The starting design was an antibody Fv modelled against a RidA family protein from Pseudomonadota. It sat across several target loops and the side of a helix, making most of its contacts through VH. None of the binders described here was made or assayed; their structures and binding effects are predictions.

Target sequence: MDIIRATGSAVGRCPSVTANGLIWTVATAGGEGTTVAQQTRVTLERLDSLLAAAGTNKYRIVEAVIYLTDMSTKDEMDAVWCEWIPSDGWPCRACVGVDLAPGDLVEIKATALVG

Starting design: VH: EVQLVESGGGLVQPGGSLRLSCAASGFMMSNFRMNWVRQAPGKGLEWVGEIQSARKSDTTHYAESVKGRFTISRDDSKNSLYLQMNSLKTEDTAVYYCARQPDEDGWYPYDPNAFDPWGQGTTVTVSS VL: DIVMTQTPLSLSVTPGQPASISCKSSQSLLSINGLTLLNWVLQKPGQSPQRLIYEASNRFSGVPDRFSGSGSGTDFTLKISRVEAEDVGVYYCMQTYDLVTFGQGTKLEIK

Folding the sequences together gives this model.
Amino acid sequence: MDIIRATGSAVGRCPSVTANGLIWTVATAGGEGTTVAQQTRVTLERLDSLLAAAGTNKYRIVEAVIYLTDMSTKDEMDAVWCEWIPSDGWPCRACVGVDLAPGDLVEIKATALVG
Amino acid sequence: EVQLVESGGGLVQPGGSLRLSCAASGFMMSNFRMNWVRQAPGKGLEWVGEIQSARKSDTTHYAESVKGRFTISRDDSKNSLYLQMNSLKTEDTAVYYCARQPDEDGWYPYDPNAFDPWGQGTTVTVSS
Amino acid sequence: DIVMTQTPLSLSVTPGQPASISCKSSQSLLSINGLTLLNWVLQKPGQSPQRLIYEASNRFSGVPDRFSGSGSGTDFTLKISRVEAEDVGVYYCMQTYDLVTFGQGTKLEIK
């Protein structure tokens, strides 16, 4: 069983892991954007890039977890998400309010099928 | 749109003080390293110093030529970076740029360890 | 401090001809993660510096493909396959391995 790890700049972690026909991804906007909507767009673009590099796409996402620092902004985030997620590719999704690293308003994990 | 705009440059006598500002828009400055770089007239680029991201406790580092005289700070509520310059010398005459650098714990390949963007610069003239 | 040495310091090129700029670091710029922390920056006349190349060989978005970077360890090269008038300016190599230092700059002029 091969484990494929994308190269990241951080010590001790990487942006994606592929194993056993699945890819696990995580992304933030990295401090780009100042609103939840802006940061969600950047985050989803980064997830698109991680999935594409592994030969898959957002239609193959099976699970997502969305972390928000301010749950009163959930509708603002959802407007961006619902525009982005394909109508025939809705994953099971959780959205959770938490503290994130300074400057991050949203963080998204996604798990998708590969191959 | 990601932008950096410096201000606060001017004419000052040797031994004087000056405070430069760098206002950021389009990104959360606390998630990045921020740098000051200067360029004396007709000369090359010289790194002045950095402030690390908030997750690295805003740790600062300085070039030997300015250590003890210059102080870098950041105000996250105003999304602004500052350079306090004390005991100025004629050799400090330069255009001063601020530049954004991704955190060492950033999201490579999306956060290359490079300077982007650069500001347009503000001019400091130290003369008697 | 890591010393960055550029050669040549000045270069005069006929339009359409290639140009090559060398940069040498006083120590390896290879990080523990396998990333080479060498960048190239261009400053066009009257402008602020702008990004060109990261990690020795990767072009930033919007940088023409006539620019290419190469090298590893301590020896790096920036090449322009066919110089155009808009390429005039000063080119700096820049390390981000341990704090930041710049090369002296290479002024590119059109003959």

Residues are numbered sequentially along each chain, not by an antibody scheme. In CDR-H1, VH G26 and M28 formed backbone hydrogen bonds with target G33 and G31. In CDR-H3, VH R100 and D111 made salt bridges with target E32 and R46, VH Y108 lay along target T7 to S9, and VH Y110 rested on the helix. VL N33 and L35 met target S9. Each variant was built on the running best, initially this design, and compared with it.

The first variant changed R to N at position 100 of VH, where the arginine had paired with target E32. Predicted binding was reduced. The asparagine could not be placed reliably, but a short, neutral side chain presumably could not replace the salt bridge.

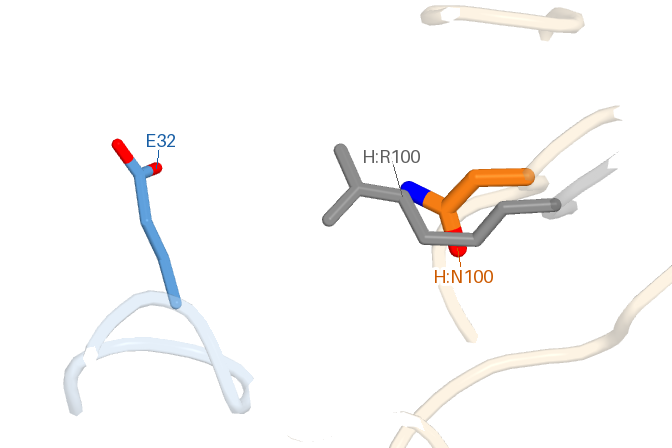
VH R to N at position 100 beside target E32, with the old side chain in gray, the new one in orange and the target in blue. Here and below, any dashes link polar atoms that lie close in one sampled model; a bond that most other predictions lack is treated as absent in the text.

Two VH mutations came together next: N to Y at position 31 and R to Q at position 55. VH N31 had lain against target G30 and G31 and hydrogen-bonded to target D104, while VH R55 sat near the like charge of target R13. The pair came out behind in the prediction. Neither new residue had a dependable modelled position, and the loss could not be assigned to either one.

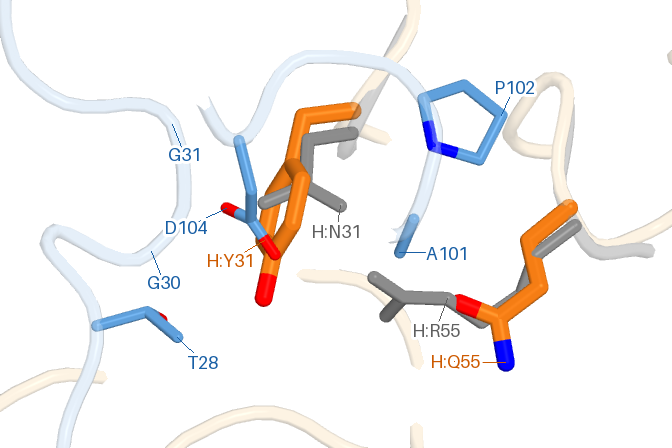
VH N to Y at position 31 and R to Q at position 55, with target residues including G30, G31, P102 and D104.

In CDR-H1, F to L at position 27 of VH replaced a ring that had only grazed target G31 to T34. This reduced predicted binding. No trustworthy pose was available to explain why, though the ring may have supported the shape of its own loop.

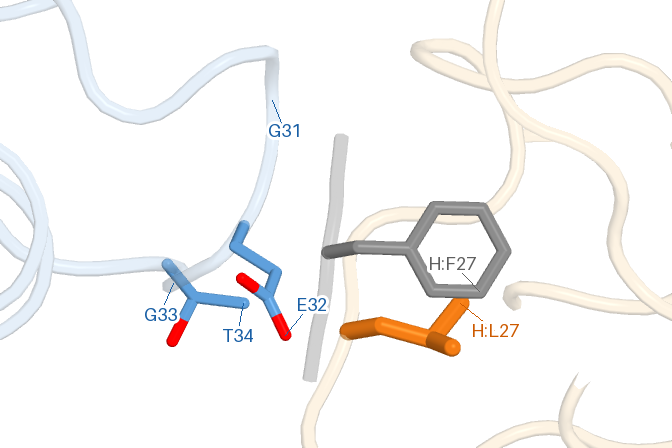
VH F to L at position 27, beside target G31 to T34.

Another variant combined R to E at position 55 with Y to F at position 110, both in VH. The arginine had been near target R13; the tyrosine had rested on target R46, S49 and L50, hydrogen-bonding to the backbone of R46 and L50. Predicted binding was improved, and both mutations entered the running best. VH F110 kept the packing without the hydroxyl, VH E55 lightly touched target A101 and P102, and VH D111 now lay near the like charge of target E32. Relief of repulsion at 55 and a better-suited ring at 110 were both plausible causes, which this variant alone could not separate.

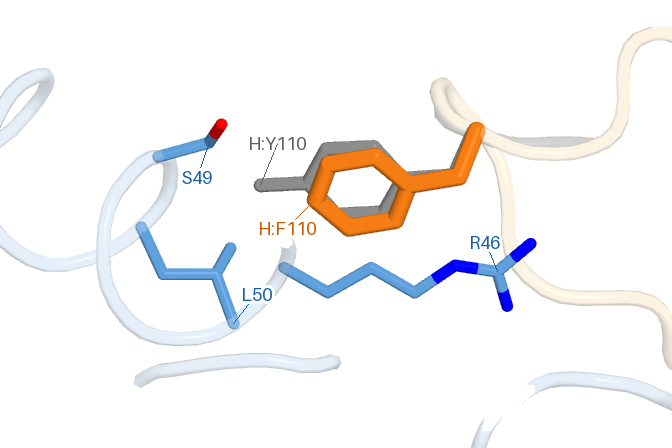
VH Y to F at position 110, with target R46, S49 and L50.

Next came F to R at position 27 of VH, again replacing the ring that skirted target G31 to T34. The variant fell far behind in the prediction. The arginine's placement was uncertain, but taken with the leucine result, this suggested that the loop depended on an aromatic ring and tolerated a charge especially poorly.

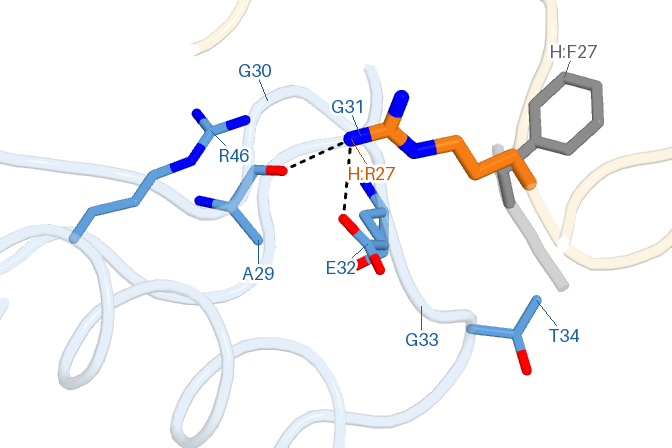
VH F to R at position 27, with target A29 to T34 and R46.

Changing F to Y at position 110 of VH put the hydroxyl back on the ring lying against target R46, S49 and L50. Predicted binding was reduced. The tyrosine packed only against S49, while VH W107 lost a hydrogen bond to target T28 and VH Y108 lost its packing on target S9. This single reversal showed that phenylalanine was favored in its own right, perhaps because accommodating the hydroxyl shifted CDR-H3.

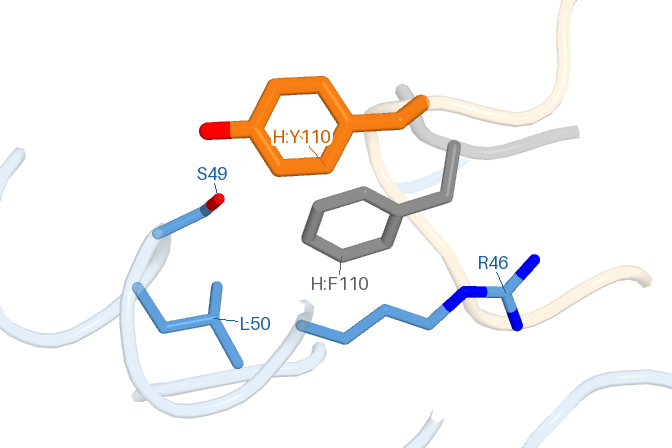
VH F to Y at position 110, against target R46, S49 and L50.

The following mutation was N to A at position 31 of VH. In the running best, the asparagine had contacted target G31 and G103 and hydrogen-bonded to target D104 and the P102 backbone. Alanine came out ahead in the prediction and was kept. It only brushed target G30, G31, P102 and G103, so the contacts did not explain the gain. Possibly the amide's hydrogen bonds had not repaid the cost of stripping away its water.

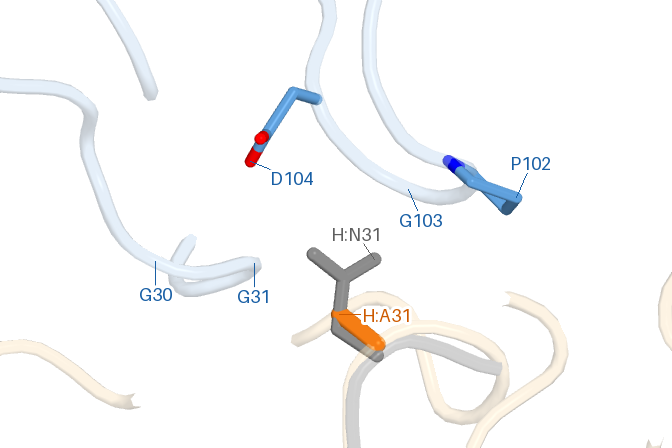
VH N to A at position 31, with target G30, G31 and P102 to D104.

With R to Q at position 100 of VH, a neutral amide replaced the salt-bridge partner of target E32. Predicted binding was greatly reduced. Glutamine made no lasting contact with the target, which, as with asparagine, pointed to a need for the positive charge.

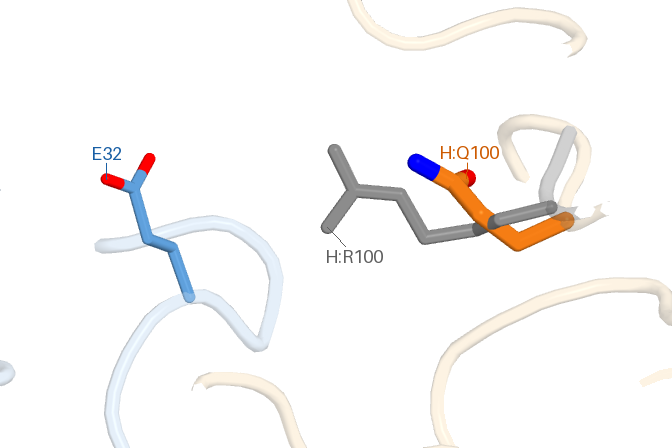
VH R to Q at position 100, near target E32.

The mutation G to Y at position 106 of VH added a large ring where glycine's backbone had hydrogen-bonded to target S9. Predicted binding was essentially unchanged, so glycine stayed. The backbone bond persisted and VH E55 settled against target P102, but the ring itself apparently added little.

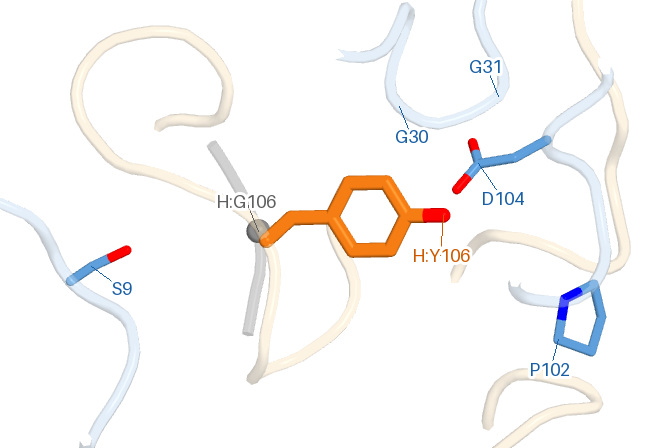
VH G to Y at position 106, with target residues including S9 and P102.

In VL, N to S at position 33 shortened a residue that had hydrogen-bonded to the backbone of target S9. The prediction was about level, and the mutation was not kept. Serine scarcely reached S9, suggesting that this bond had contributed little.

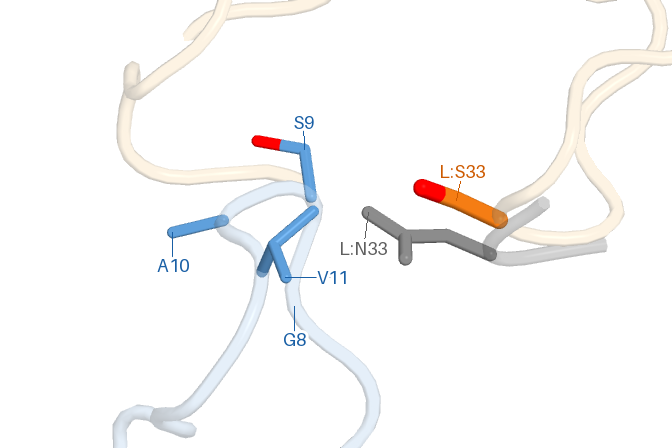
VL N to S at position 33, beside target G8 to V11.

Back in VH, F to W at position 110 enlarged the ring resting on target R46, S49 and L50. This left predicted binding about the same, and phenylalanine remained. Tryptophan covered the same residues, while VL L35 lost its packing against target S9. The helix seemed to accept either ring without rewarding extra size.

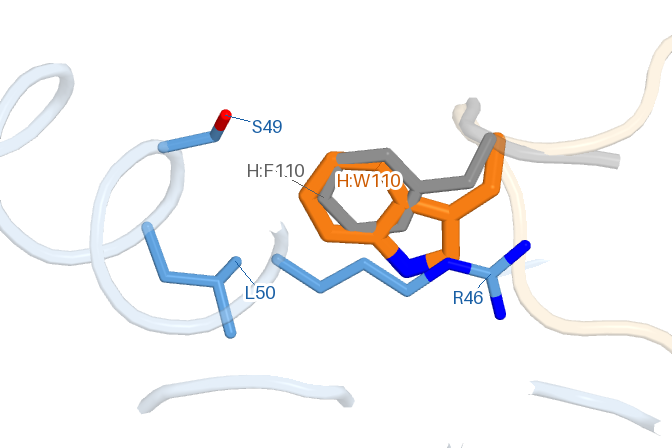
VH F to W at position 110, with target R46, S49 and L50.

The mutation E to F at position 104 of VH replaced an acid that had only faint contact with target S9 and A10. Predicted binding hardly moved, and the running best stood. Phenylalanine merely grazed S9, so this position probably lay too far out to matter much.

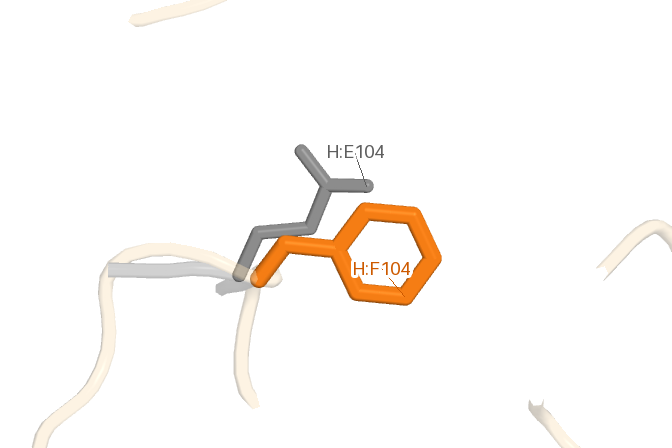
VH E to F at position 104, with no target residue near enough to draw.

In CDR-H1, S to M at position 30 of VH lengthened a side chain that had just reached target P102 and G103. Predicted binding was improved, and methionine was carried forward. It packed against both residues, its flexible, nonpolar chain probably suiting the proline ring and the exposed backbone of the glycine.

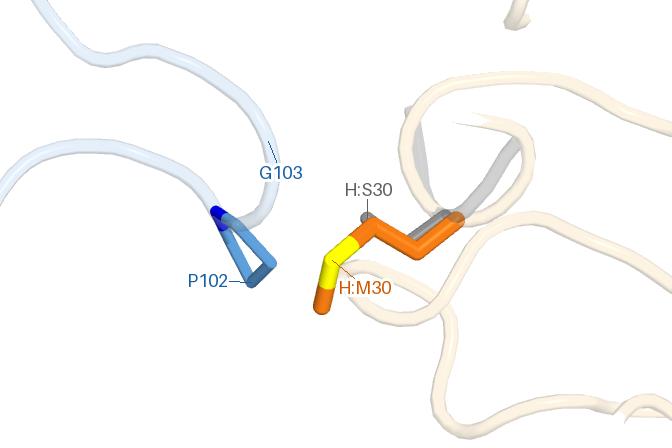
VH S to M at position 30, with target P102 and G103.

Then G to N at position 106 of VH altered the residue whose backbone bonded to target S9. The variant came out ahead in the prediction and became the running best. Asparagine itself only skimmed target S9 and R13, but VH D105 and W107 gained backbone hydrogen bonds to S9, and W107 also packed against it. Packing was lost between VH W107 and target V26, VH F110 and target S49, and VL L35 and target S9. The benefit was probably indirect, through a loop rearrangement that tyrosine had not produced.

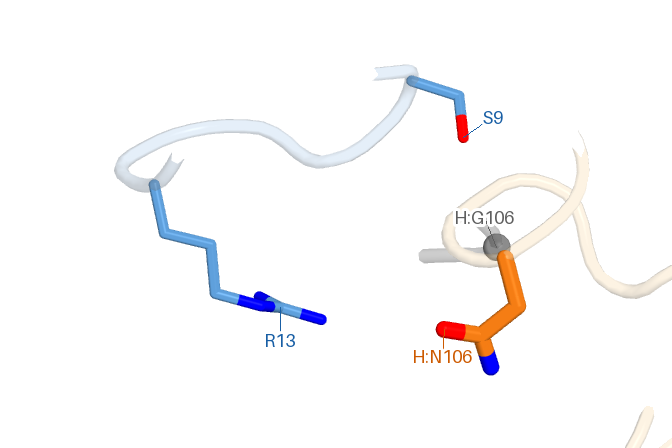
VH G to N at position 106, near target S9 and R13.

A double VH variant paired M to G at position 30 with W to M at position 107. The methionine had covered target P102 and G103, and the tryptophan had held target S9 through packing and a backbone hydrogen bond. Predicted binding dropped sharply. VH G30 barely reached target P102, whereas VH M107 kept both kinds of S9 contact and VH E104 gained a backbone bond to S9. Lost packing at position 30 was the visible cost, but removing the tryptophan may also have mattered.

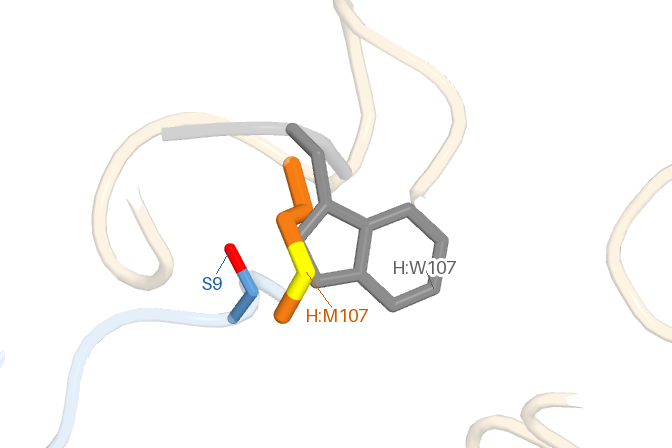
VH W to M at position 107, beside target S9.

With N to D at position 106 of VH, a charge replaced the amide that had skimmed target S9 and R13. The variant came out behind in the prediction. Aspartate made its own backbone bond to S9, while VH D105 and W107 lost theirs and D105 left target A10. VH W107 and F110 gained packing on target P15 and S49 respectively, apparently too little to make up for the arrangement asparagine had supported.

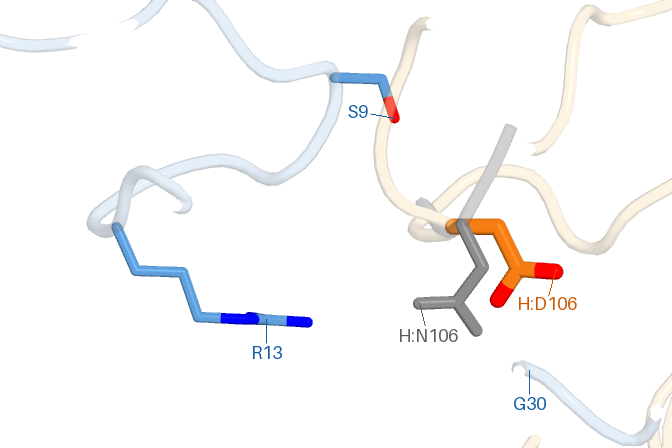
VH N to D at position 106, with target S9, R13 and G30.

Another VH pair joined F to Y at position 27 with R to L at position 100. The phenylalanine had grazed target G31 to T34, and the arginine had paired with target E32. Predicted binding was much reduced. VH Y27 packed against E32, but VH L100 found no stable contact and VH F32 lost its packing on E32. VH D105 exchanged its contacts with target S9 and A10 for a backbone bond to target R13. The missing salt bridge was the likeliest cause given the earlier results, though the tyrosine's own effect remained unknown.

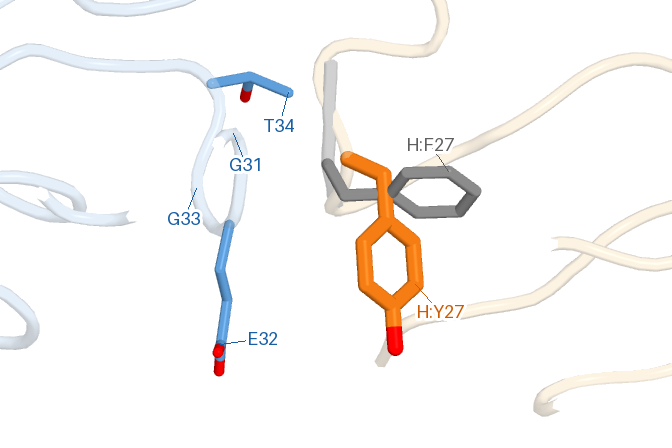
VH F to Y at position 27, beside target G31 to T34.

The best design overall carried five VH mutations: S to M at position 30, N to A at 31, R to E at 55, G to N at 106 and Y to F at 110. It came out far ahead of the start in the prediction, with a confidently modelled interface.

Final design: VH: EVQLVESGGGLVQPGGSLRLSCAASGFMMMAFRMNWVRQAPGKGLEWVGEIQSAEKSDTTHYAESVKGRFTISRDDSKNSLYLQMNSLKTEDTAVYYCARQPDEDNWYPFDPNAFDPWGQGTTVTVSS VL: DIVMTQTPLSLSVTPGQPASISCKSSQSLLSINGLTLLNWVLQKPGQSPQRLIYEASNRFSGVPDRFSGSGSGTDFTLKISRVEAEDVGVYYCMQTYDLVTFGQGTKLEIK

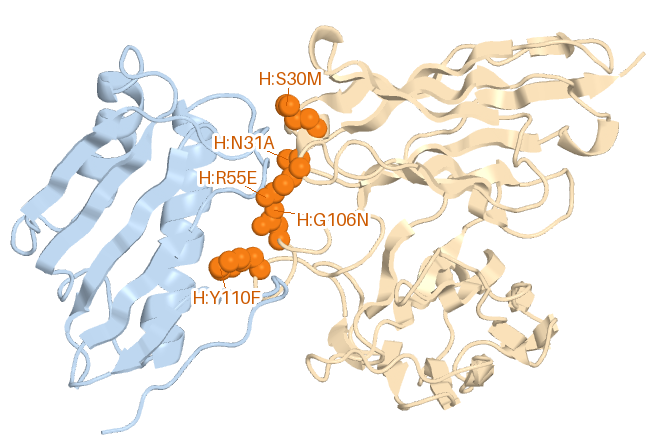
The whole final complex, with the target in pale blue, the binder in pale orange and the side chains that differ from the start as orange spheres.

Against this target, the predictions favored a binder that held the G30 to T34 loop through VH G26, M28 and F32, with VH R100 supplying a positive partner for target E32. Near target P102 and G103, they preferred a long nonpolar side chain at VH 30 and a small one at VH 31. Target S9 was best engaged through backbone hydrogen bonds from VH D105, W107 and Y108, with asparagine at VH 106. The helix suited an aromatic ring without a hydroxyl at VH 110, beside the salt bridge from VH D111 to target R46. VH E55 was retained but never assessed alone, and the substitutions at VH 104 and VL 33 made little difference. The predictions argued against neutral residues at VH 100, leucine or arginine at VH 27, aspartate at VH 106, tyrosine at VH 110, and giving up VH M30 and W107 together.